# Substitutions in an antibody Fv against ApaG

Target, protein ApaG from Shewanella sediminis: MTSLEDSIKVEVKTEYIEGQSSPTEERYLFRYTITIVNLGEKAVTLKSRYWSITDANNHNSEVRGEGVVGETPTIEPDSAYQYTSGTVLETPLGVMQGSYTMITGEGESFKAQIPPFRLAVPGMLH

Starting Fv, numbered sequentially along each chain: VH: QVQLVQSGAEVKKPGASVKVSCKASGYTFTDYPIHWVRQAPGQGLEWMGYILPKGIIKKYNEKFRGKATMTSDTSASTAYMELSSLRSDDTAVYYCAREDPSTQGMDYWGQGTTVTVSS VL: DIVMTQSPSTLSASVGDRVTITCKASQDIIFFLAWYQQKPGKAPKLLISDVSNLESGVPSRFSGSGSGTEFTLTISSLQPDDFATYFCQQQYDNTWTFGQGTKLEIK

Modelled complex:
Amino acid sequence: MTSLEDSIKVEVKTEYIEGQSSPTEERYLFRYTITIVNLGEKAVTLKSRYWSITDANNHNSEVRGEGVVGETPTIEPDSAYQYTSGTVLETPLGVMQGSYTMITGEGESFKAQIPPFRLAVPGMLH
Amino acid sequence: QVQLVQSGAEVKKPGASVKVSCKASGYTFTDYPIHWVRQAPGQGLEWMGYILPKGIIKKYNEKFRGKATMTSDTSASTAYMELSSLRSDDTAVYYCAREDPSTQGMDYWGQGTTVTVSS
Amino acid sequence: DIVMTQSPSTLSASVGDRVTITCKASQDIIFFLAWYQQKPGKAPKLLISDVSNLESGVPSRFSGSGSGTEFTLTISSLQPDDFATYFCQQQYDNTWTFGQGTKLEIK
């Protein structure tokens, strides 16, 4: 039996928002779309989020909050939840990672990991 | 050449149901969310919800939970919206619209389906 | 729920005028903002995504700006084809909320 954590898959897609960024002001805006897939047998409710964000100067910042985008969604077995949000970096490169705190209908609490993903201005990696 | 073609106008009595269709062409149907938006006579635009044809992801505006049911048929590249227990204030034009996931904007719209509910 | 408030509700202007329409969000929506144009009897048309990105085929006299809670749509030199109703729309909280609309009328 895999753990509850292994039953939740988190997928991420990112995009640099050029028209809303200002490199001369060191402001780089990114959109990220998260898909949370429940491959387990129990419904889970997303209660809170944690983000760790590291920029190219190794400056780390953390975000903690209830829910996502103003919601605490419940994700049924074999179902998914998707949302889009954004973040601002002071450098053209950075890494985000974190976790969601989930709870089952029986009250079991666990963390679904968000694998590290890169935020990058196109072409800046070369 | 992206196109969304909706079913024709409907006249219904209170208490009836109606199912509006939205047939997509010119793009990969399962890659783009389909939204439903209504517009009552002389009123603004009101978002009802979306369905992502690939998978089982749906989101309803809470106002329409229990009233509207969104489904899709991926083999026919067609989205559907069913309205139940119709009332006179459900009279409106109902649009389907495709979302471009890279911007979240609704970049292509159906022509609209007028649903009239009268006794 | 995020509320989008447009001003003015109705705007009268002449061909050649510079027109500005304002949209205010009840909370910070960062850059999750689009603008639509709708003519009578027609479906809405997407003009601008991500606050300021003009959609393909939209005339350059249209522009968008703003951030956070306050956003504007500007038409630099009004043309006859621009008389329509304009809607802003937020997409920040996994809902798609329209403003109430601004009707742009010929003076």
């Amino acid at each position: 039996m895999t753990s509850l954590e292994d039953s939740i898959k988190v997928e991420v897609k990112t995009e640099y928002i050029e028209g809303q960024s200002s490199p001369t002001e060191e402001r780089y805006l990114f959109r990220y779309t998260i898909t949370i897939v429940n491959l387990g047998e129990k419904a889970v409710t997303l209660k809170s989020r944690y983000w760790s964000i590291t920029d190219a100067n190794n400056h780390n910042s953390e975000v903690r909050g209830e829910g996502v985008v103003g919601e605490t969604p419940t994700i049924e077995p074999d179902s998914a939840y998707q949302y889009t949000s954004g973040t601002v970096l002071e450098t053209p490169l950075g890494v985000m990672q974190g976790s969601y705190t989930m709870i089952t209908g029986e009250g079991e609490s666990f963390k679904a990991q968000i694998p590290p993903f890169r935020l990058a201005v196109p072409g800046m990696l070369h | 050449q992206v196109q969304l073609v909706q079913s024709g106008a409907e006249v219904k009595k209170p208490g009836a149901s109606v199912k509006v269709s939205c047939k997509a062409s010119g793009y990969t149907f399962t890659d783009y969310p389909i939204h439903w938006v209504r517009q009552a006579p002389g009123q603004g635009l009101e978002w009802m919800g979306y369905i992502l044809p690939k998978g089982i992801i749906k989101k309803y505006n809470e106002k329409f939970r229990g009233k509207a049911t969104m489904t899709s048929d991926t083999s026919a590249s067609t989205a559907y919206m069913e309205l139940s227990s119709l009332r006179s204030d459900d009279t409106a034009v109902y649009y389907c619209a495709r979302e471009d996931p890279s911007t979240q904007g609704m970049d292509y719209w159906g022509q609209g389906t007028t649903v009239t509910v009268s006794s | 729920d995020i509320v989008m408030t447009q001003s003015p509700s109705t705007l009268s202007a002449s061909v050649g005028d510079r027109v500005t329409i304002t949209c205010k969000a009840s909370q910070d929506i960062i850059f999750f903002l689009a603008w639509y144009q709708q003519k009578p009897g027609k479906a809405p048309k997407l003009l601008i995504s991500d606050v300021s990105n003009l959609e393909s085929g939209v005339p350059s006299r249209f522009s968008g700006s703003g951030s956070g809670t306050e956003f504007t749509l500007t038409i630099s030199s009004l043309q006859p084809d621009d008389f329509a109703t304009y809607f802003c729309q937020q997409q920040y909280d996994n809902t798609w909320t329209f403003g109430q609309g601004t009707k742009l009328e010929i003076k």

All structures and binding outcomes here were predicted, with no affinity measurements behind them.

## Step 1

VH received I to M at position 57 and S to D at position 102. The starting template had no reliable placement on the target, so its contacts were unknown. With both installed, the Fv was predicted to be an equally poor binder. It still lacked a credible pose, and neither substitution was kept.

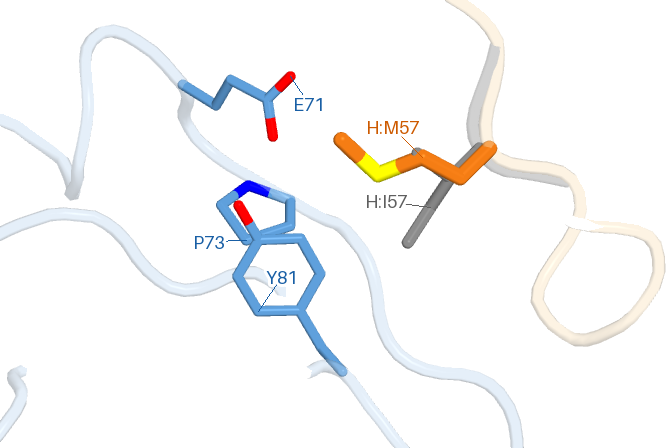
VH I to M at position 57, old binder superposed on the new pose, with the old side chain gray, the new one orange and target E71, P73 and Y81 blue. These views use one predicted model apiece and draw its polar contacts as dashes; the text follows the consensus of the predictions, so the two can differ.

## Step 2

VL received V to A at position 51, N to Q at position 94 and T to P at position 95. These probably left predicted binding just as weak. No contacts could be assigned, and the template stood.

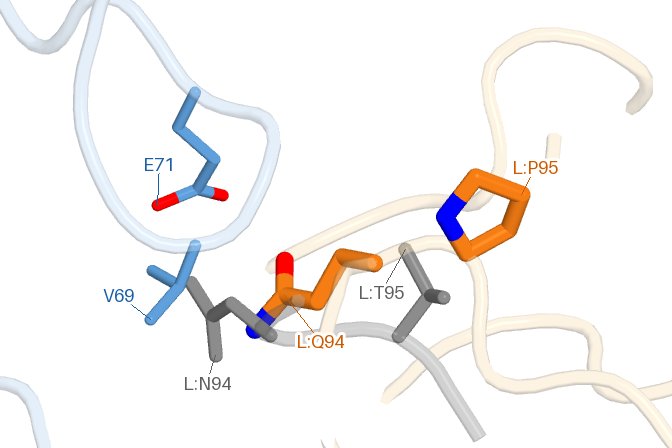
VL N to Q at position 94 and T to P at position 95, old binder superposed on the new pose, with target V69 and E71.

## Step 3

VH T to Q at position 103 accompanied VL D to Q at position 50 and V to S at position 51. Modelled engagement persisted at the same poor level. The placement remained uncertain, and all three were dropped.

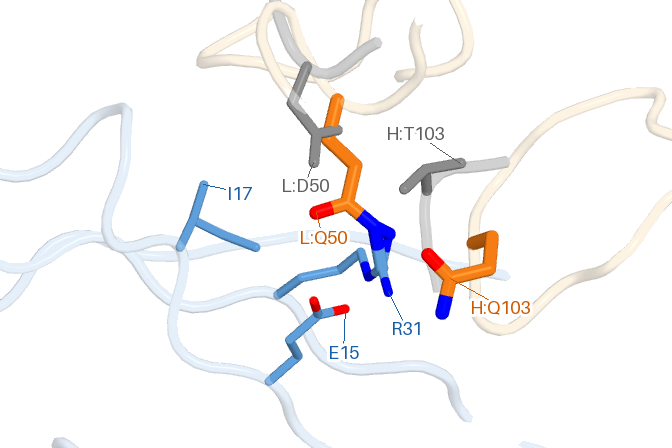
VL D to Q at position 50 and VH T to Q at position 103, with target E15, I17 and R31.

## Step 4

VL received I to M at position 30, in CDR-L1, where isoleucine had no assignable contacts. With methionine installed, the Fv was predicted to be a far superior binder, and it became the template. A defined pose emerged, with VL M30 resting against target G86. Glycine leaves its backbone exposed, and a flexible, nonpolar methionine may have reached that surface better than the shorter, branched isoleucine.

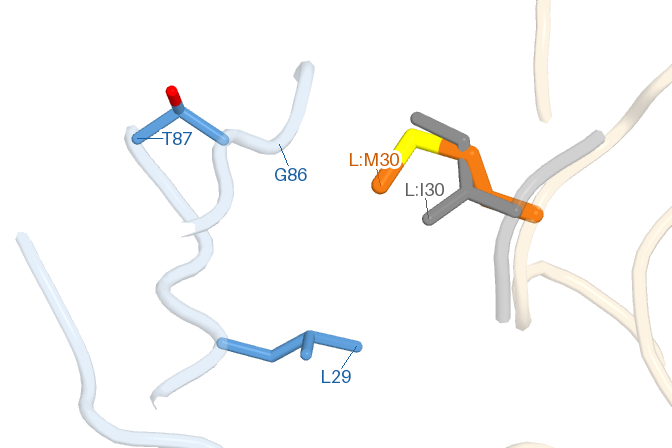
VL I to M at position 30, with target L29, G86 and T87.

## Step 5

VH M to L at position 106 accompanied VL D to S at position 93 and N to Q at position 94. VH M106 had no lasting contact, VL D93 grazed target V69, and VL N94 hydrogen-bonded to the target Q82 backbone and lay against Y83. The set probably left the Fv binding less tightly, by prediction, and was dropped.

VL Q94 kept those contacts and added target V69, E71 and a hydrogen bond to Y81. VL S93 lost touch with the target, and VH I57 left target A80. The longer amide may have shifted the fit, but no substitution was isolated.

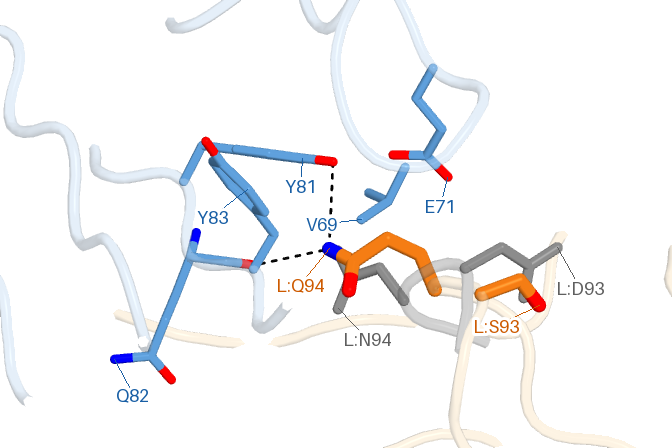
VL N to Q at position 94 and D to S at position 93, with target V69, E71, Y81, Q82 and Y83.

## Step 6

VH received T to E at position 103, in CDR-H3, where threonine brushed target R31. Predicted engagement waned, and the template stood. Glutamate also only brushed that arginine, forming no salt bridge despite the opposite charges. The contacts did not explain the decline.

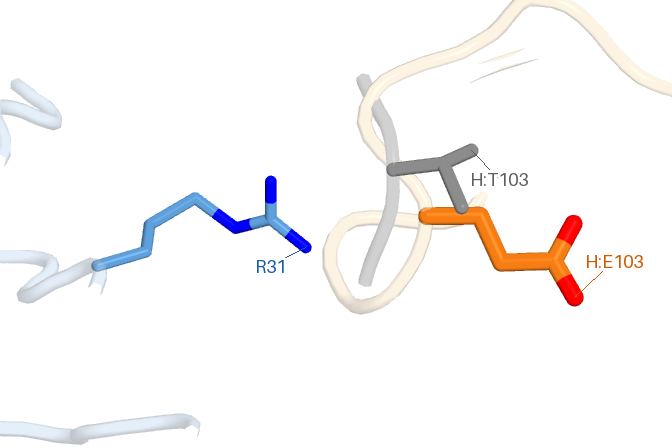
VH T to E at position 103, with target R31.

## Step 7

VH received Q to G at position 104, removing a side chain that lay against target T84. With glycine installed, the Fv was computed to be a roughly equivalent binder, and was not retained. That contact vanished, while VL N94 gained a hydrogen bond to target E71. The glutamine's contribution seemed small or replaceable.

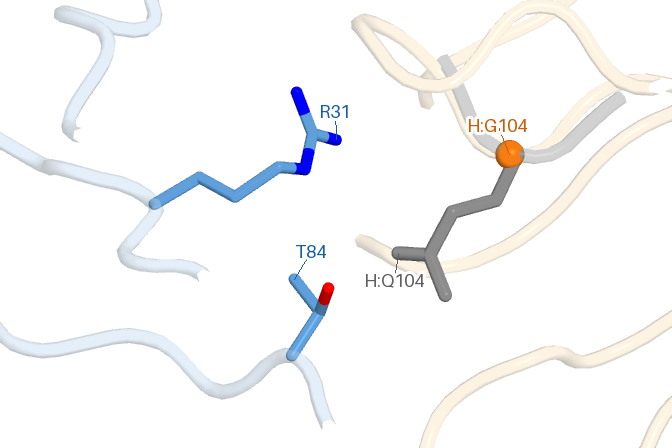
VH Q to G at position 104, with target R31 and T84.

## Step 8

VL received D to T at position 93, in CDR-L3, where aspartate grazed target V69. This probably left modelled binding about as tight, and the template stood. Threonine made the same glancing contact, suggesting that charge mattered little here. New contacts from VH I56 to target D78 and VH Q104 to target R31 brought no evident benefit.

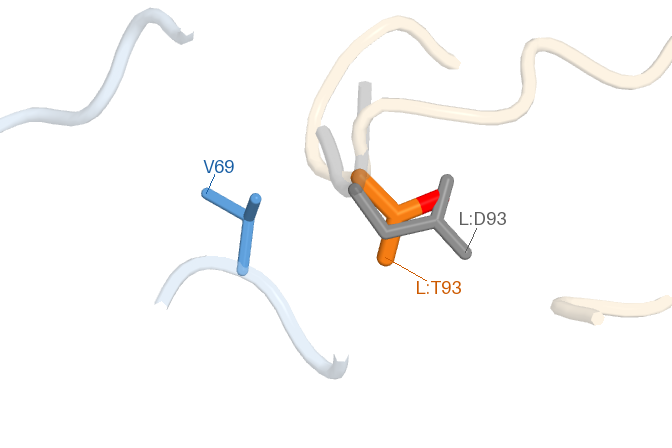
VL D to T at position 93, with target V69.

## Step 9

VH I to G at position 56 accompanied VL M to R at position 30 and D to K at position 93. VH I56 had touched target A80 and bonded through its backbone to target S79, VL M30 had covered target G86, and VL D93 had grazed target V69. Predicted engagement waned sharply, and the set was dropped. No reliable pose survived. Putting a charge in methionine's nonpolar contact was a plausible cause, though the other substitutions could have contributed.

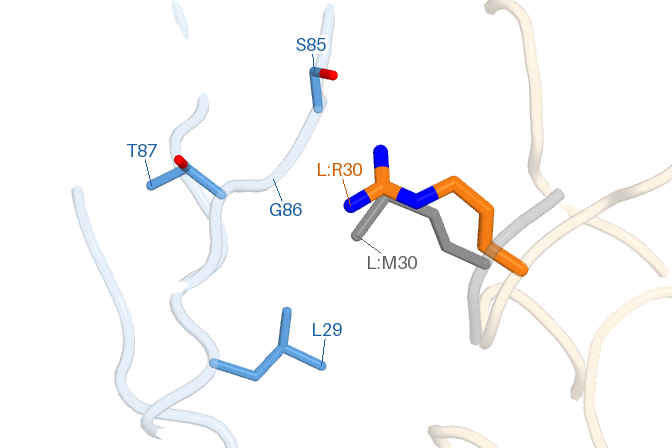
VL M to R at position 30, with target L29, S85, G86 and T87.

## Step 10

VH G to Y at position 55 and M to L at position 106 accompanied VL D to S at position 93. Neither VH residue had a persistent contact, and VL D93 skimmed target V69. With these installed, the Fv was predicted to be a superior binder, and all three entered the template.

VH Y55, in CDR-H2, hydrogen-bonded to target E11 and lay across T35 and A80, while the other two made no lasting contact. VL D50 traded target Q20 for I17, and VL N94 traded target Q82 and Y83 for E71. Tyrosine's ring and hydroxyl offered the likeliest explanation, since its companions had also appeared in step 5, but it was not tested alone.

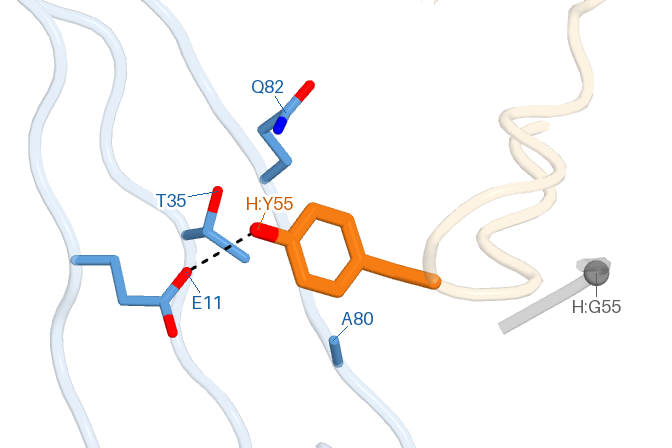
VH G to Y at position 55, old binder superposed on the new pose, with target E11, T35, A80 and Q82.

## Step 11

VL received V to T at position 51, in CDR-L2, where valine leaned on target Q20. This probably left computed binding about as tight, and valine stayed. Threonine kept the contact, presumably through its similar shape. Elsewhere, VL N94 gained a hydrogen bond to target Y81, and VL F32 left target R31.

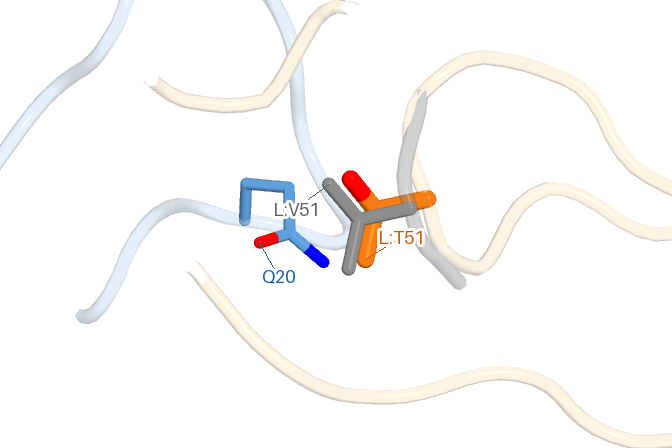
VL V to T at position 51, with target Q20.

## Step 12

VH S to Q at position 102 and T to F at position 103 accompanied VL D to L at position 50. All three old residues met target R31: VH S102 by a backbone hydrogen bond, VH T103 glancingly, and VL D50, which also touched target I17, by a salt bridge. Modelled engagement fell steeply, and the template stood. The Fv could no longer be placed reliably. Removing the arginine's charge partner, crowding it with larger side chains, or both could have been responsible.

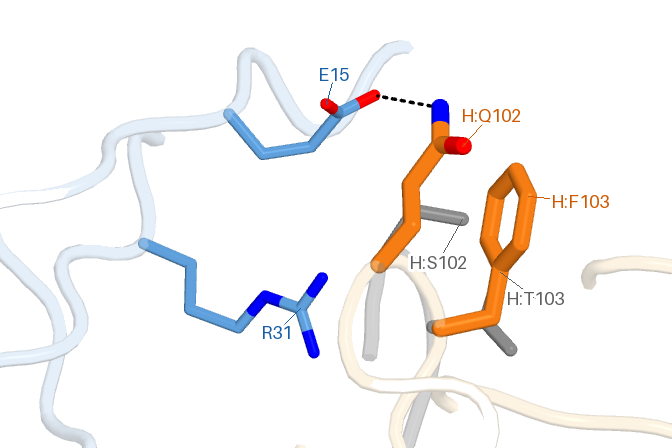
VH S to Q at position 102 and T to F at position 103, with target E15 and R31.

## Step 13

VH P to L at position 101 accompanied VL M to I at position 30. Proline had grazed target K13, and methionine had covered target G86. With both installed, the Fv was predicted to be a far inferior binder, and was discarded.

The VH L101 backbone hydrogen-bonded to target K13, but VL I30 held no stable contact, and VL F31 lost target Q20 and R31. Together with step 4, this suggested that methionine also helped seat the neighbouring ring.

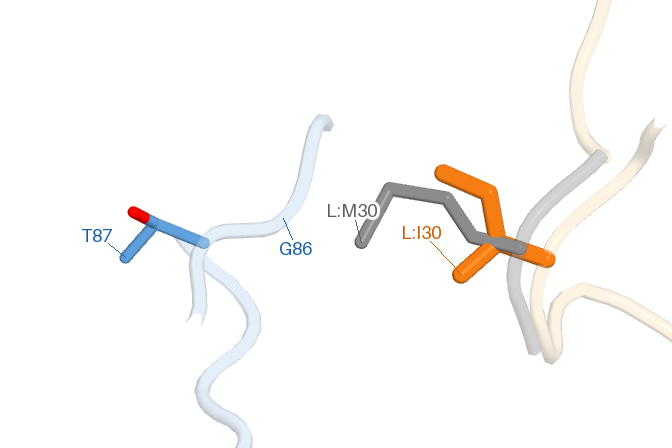
VL M to I at position 30, with target G86 and T87.

## Step 14

VH S to K at position 102 accompanied VL F to Y at positions 31 and 32. All three old residues contacted target R31. VL F31 also covered target I17, Q20 and L29, and VL F32 covered target T84, S85 and G86. The set probably left predicted binding far weaker, and was dropped. The pose became uncertain. The added hydroxyls may have fitted poorly in close packing, or lysine may have repelled the arginine.

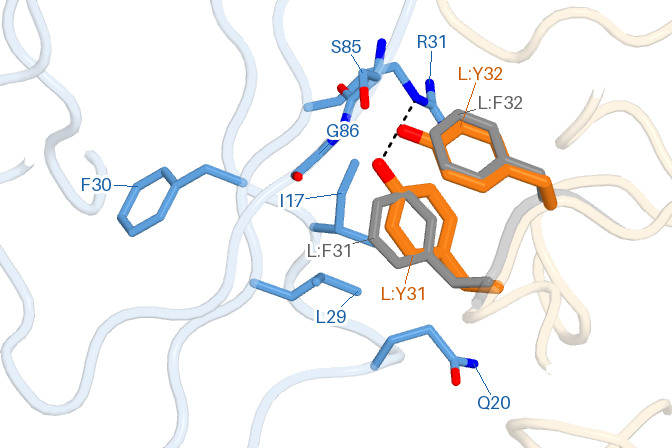
VL F to Y at positions 31 and 32, with target I17, Q20, L29, F30, R31, S85 and G86.

## Step 15

VL received M to T at position 30 and F to S at position 32. Both old residues touched target G86, and the ring also met target R31, T84 and S85. Computed engagement waned greatly, and the template stood. No dependable pose remained, probably because small polar side chains could not cover the same strand surface.

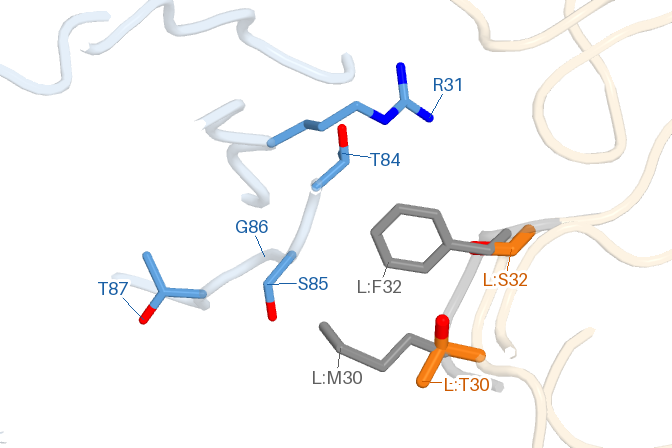
VL F to S at position 32 and M to T at position 30, with target R31 and T84 through T87.

## Step 16

VH received P to Y at position 33, L to N at position 52 and S to T at position 102. Proline had no lasting contact, leucine brushed target Q82, and the serine backbone bonded to target R31. With these installed, the Fv was predicted to be a far inferior binder, and was discarded.

VH Y33 and N52 both hydrogen-bonded to target Q82, and VH T102 kept the backbone bond. However, VH Y55 left target T35 and VL F31 left target R31. The bulky new ring in CDR-H1 may have displaced established packing.

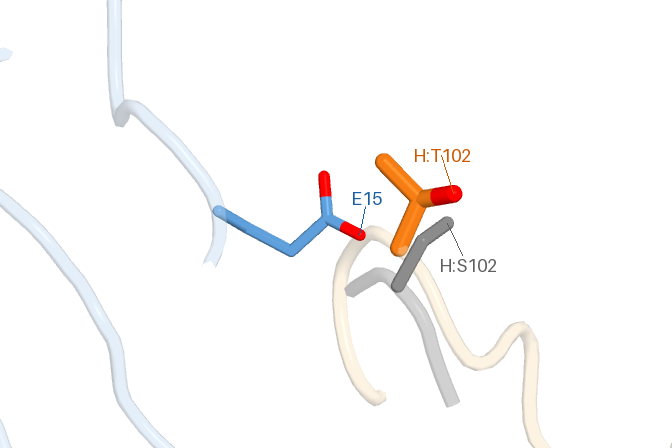
VH S to T at position 102, with target E15.

## Step 17

VH K to L at position 59 accompanied VL M to S at position 30. Lysine had hydrogen-bonded to the target Q82 backbone, and methionine had covered target G86. The pair probably left modelled binding far less tight, and was dropped. The placement became unreliable. Leucine's side chain cannot hydrogen-bond and serine lacks methionine's reach, so either could have contributed.

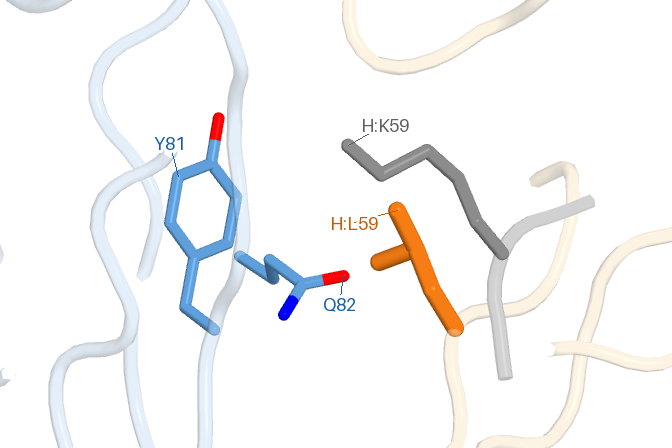
VH K to L at position 59, with target Y81 and Q82.

## Step 18

VH received P to T at position 101 and S to T at position 102. Proline had skimmed target K13, and the serine backbone had bonded to target R31. Predicted engagement intensified slightly, and both entered the template.

VH T101 hydrogen-bonded to target K13 through backbone and side chain, while VH T102 preserved the bond to target R31. A hydroxyl partner for lysine plausibly explained the small gain, although the substitutions were not separated.

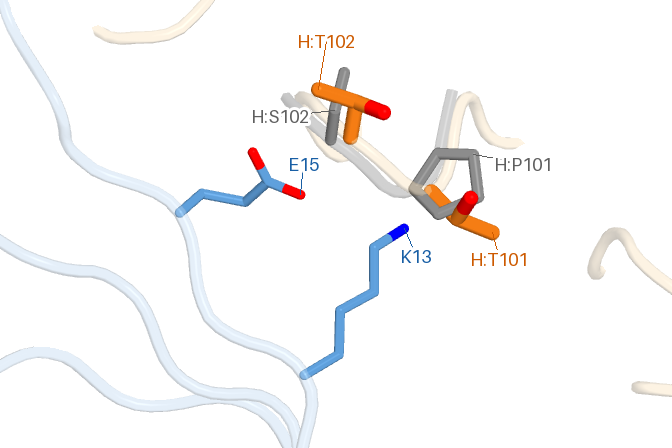
VH P to T at position 101 and S to T at position 102, with target K13 and E15.

## Step 19

VH L to N at position 52 and T to S at position 103 accompanied VL T to Q at position 95. The VH residues had brushed target Q82 and R31 respectively, and VL T95 had no persistent contact. With these installed, the Fv was predicted to be a roughly equivalent binder, and the template stood.

VH N52 hydrogen-bonded to target Q82, VH S103 still brushed target R31, and VL Q95 grazed target E71. VH Y55 lost target V37 and A80, and VH I57 lost target Y81, so polar gains may have been offset by lost packing.

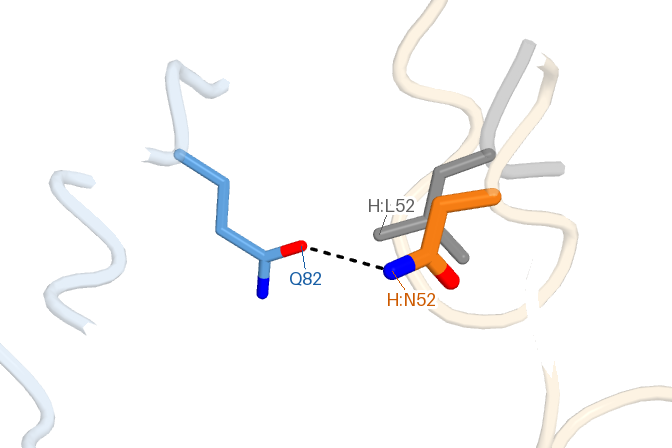
VH L to N at position 52, with target Q82.

## What the predictions favored

The best design overall came from step 18 and was predicted to bind far better than the start: VH: QVQLVQSGAEVKKPGASVKVSCKASGYTFTDYPIHWVRQAPGQGLEWMGYILPKYIIKKYNEKFRGKATMTSDTSASTAYMELSSLRSDDTAVYYCAREDTTTQGLDYWGQGTTVTVSS VL: DIVMTQSPSTLSASVGDRVTITCKASQDIMFFLAWYQQKPGKAPKLLISDVSNLESGVPSRFSGSGSGTEFTLTISSLQPDDFATYFCQQQYSNTWTFGQGTKLEIK

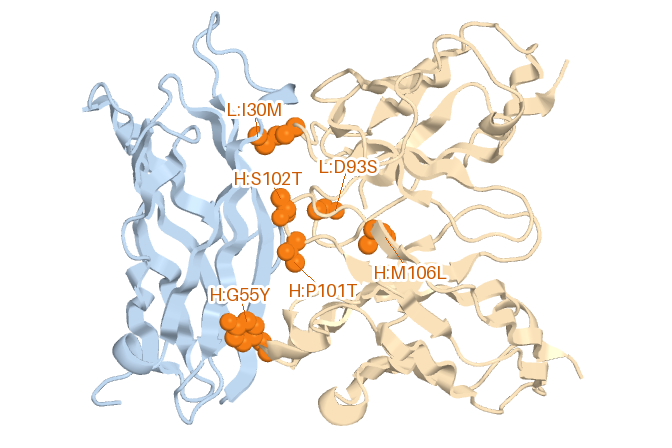
The final complex, with the target pale blue, the binder pale orange and side chains differing from the start as orange spheres.

It carried forward VL M30 and S93 with VH Y55, T101, T102 and L106, and had a confidently modelled interface, mostly on the target's strands.

The predictions favored a nonpolar CDR-L1, with methionine at VL 30 over target G86 and phenylalanines at VL 31 and 32 flanking target R31. An acidic VL D50 paired with that arginine. Of these preferences, only methionine was isolated by a single substitution.

In VH, they favored a hydroxyl-bearing ring at 55 against target E11, T35, V37 and A80, a nonpolar residue at 57 against target A80 and Y81, and small polar residues at 101 and 102 beside target K13 and R31. VL S52 and N94 added hydrogen bonds, the former to target Q20 and the latter to target E71 and Y81. VL 51, VL 93 and VH 104 tolerated the single substitutions tried.

The predictions argued against glutamate at VH 103, and against combinations that replaced VL M30, altered the two phenylalanines, removed the salt bridge or put large side chains at VH 33, 102 or 103. Extra hydrogen bonds generally brought no predicted benefit when established packing was lost.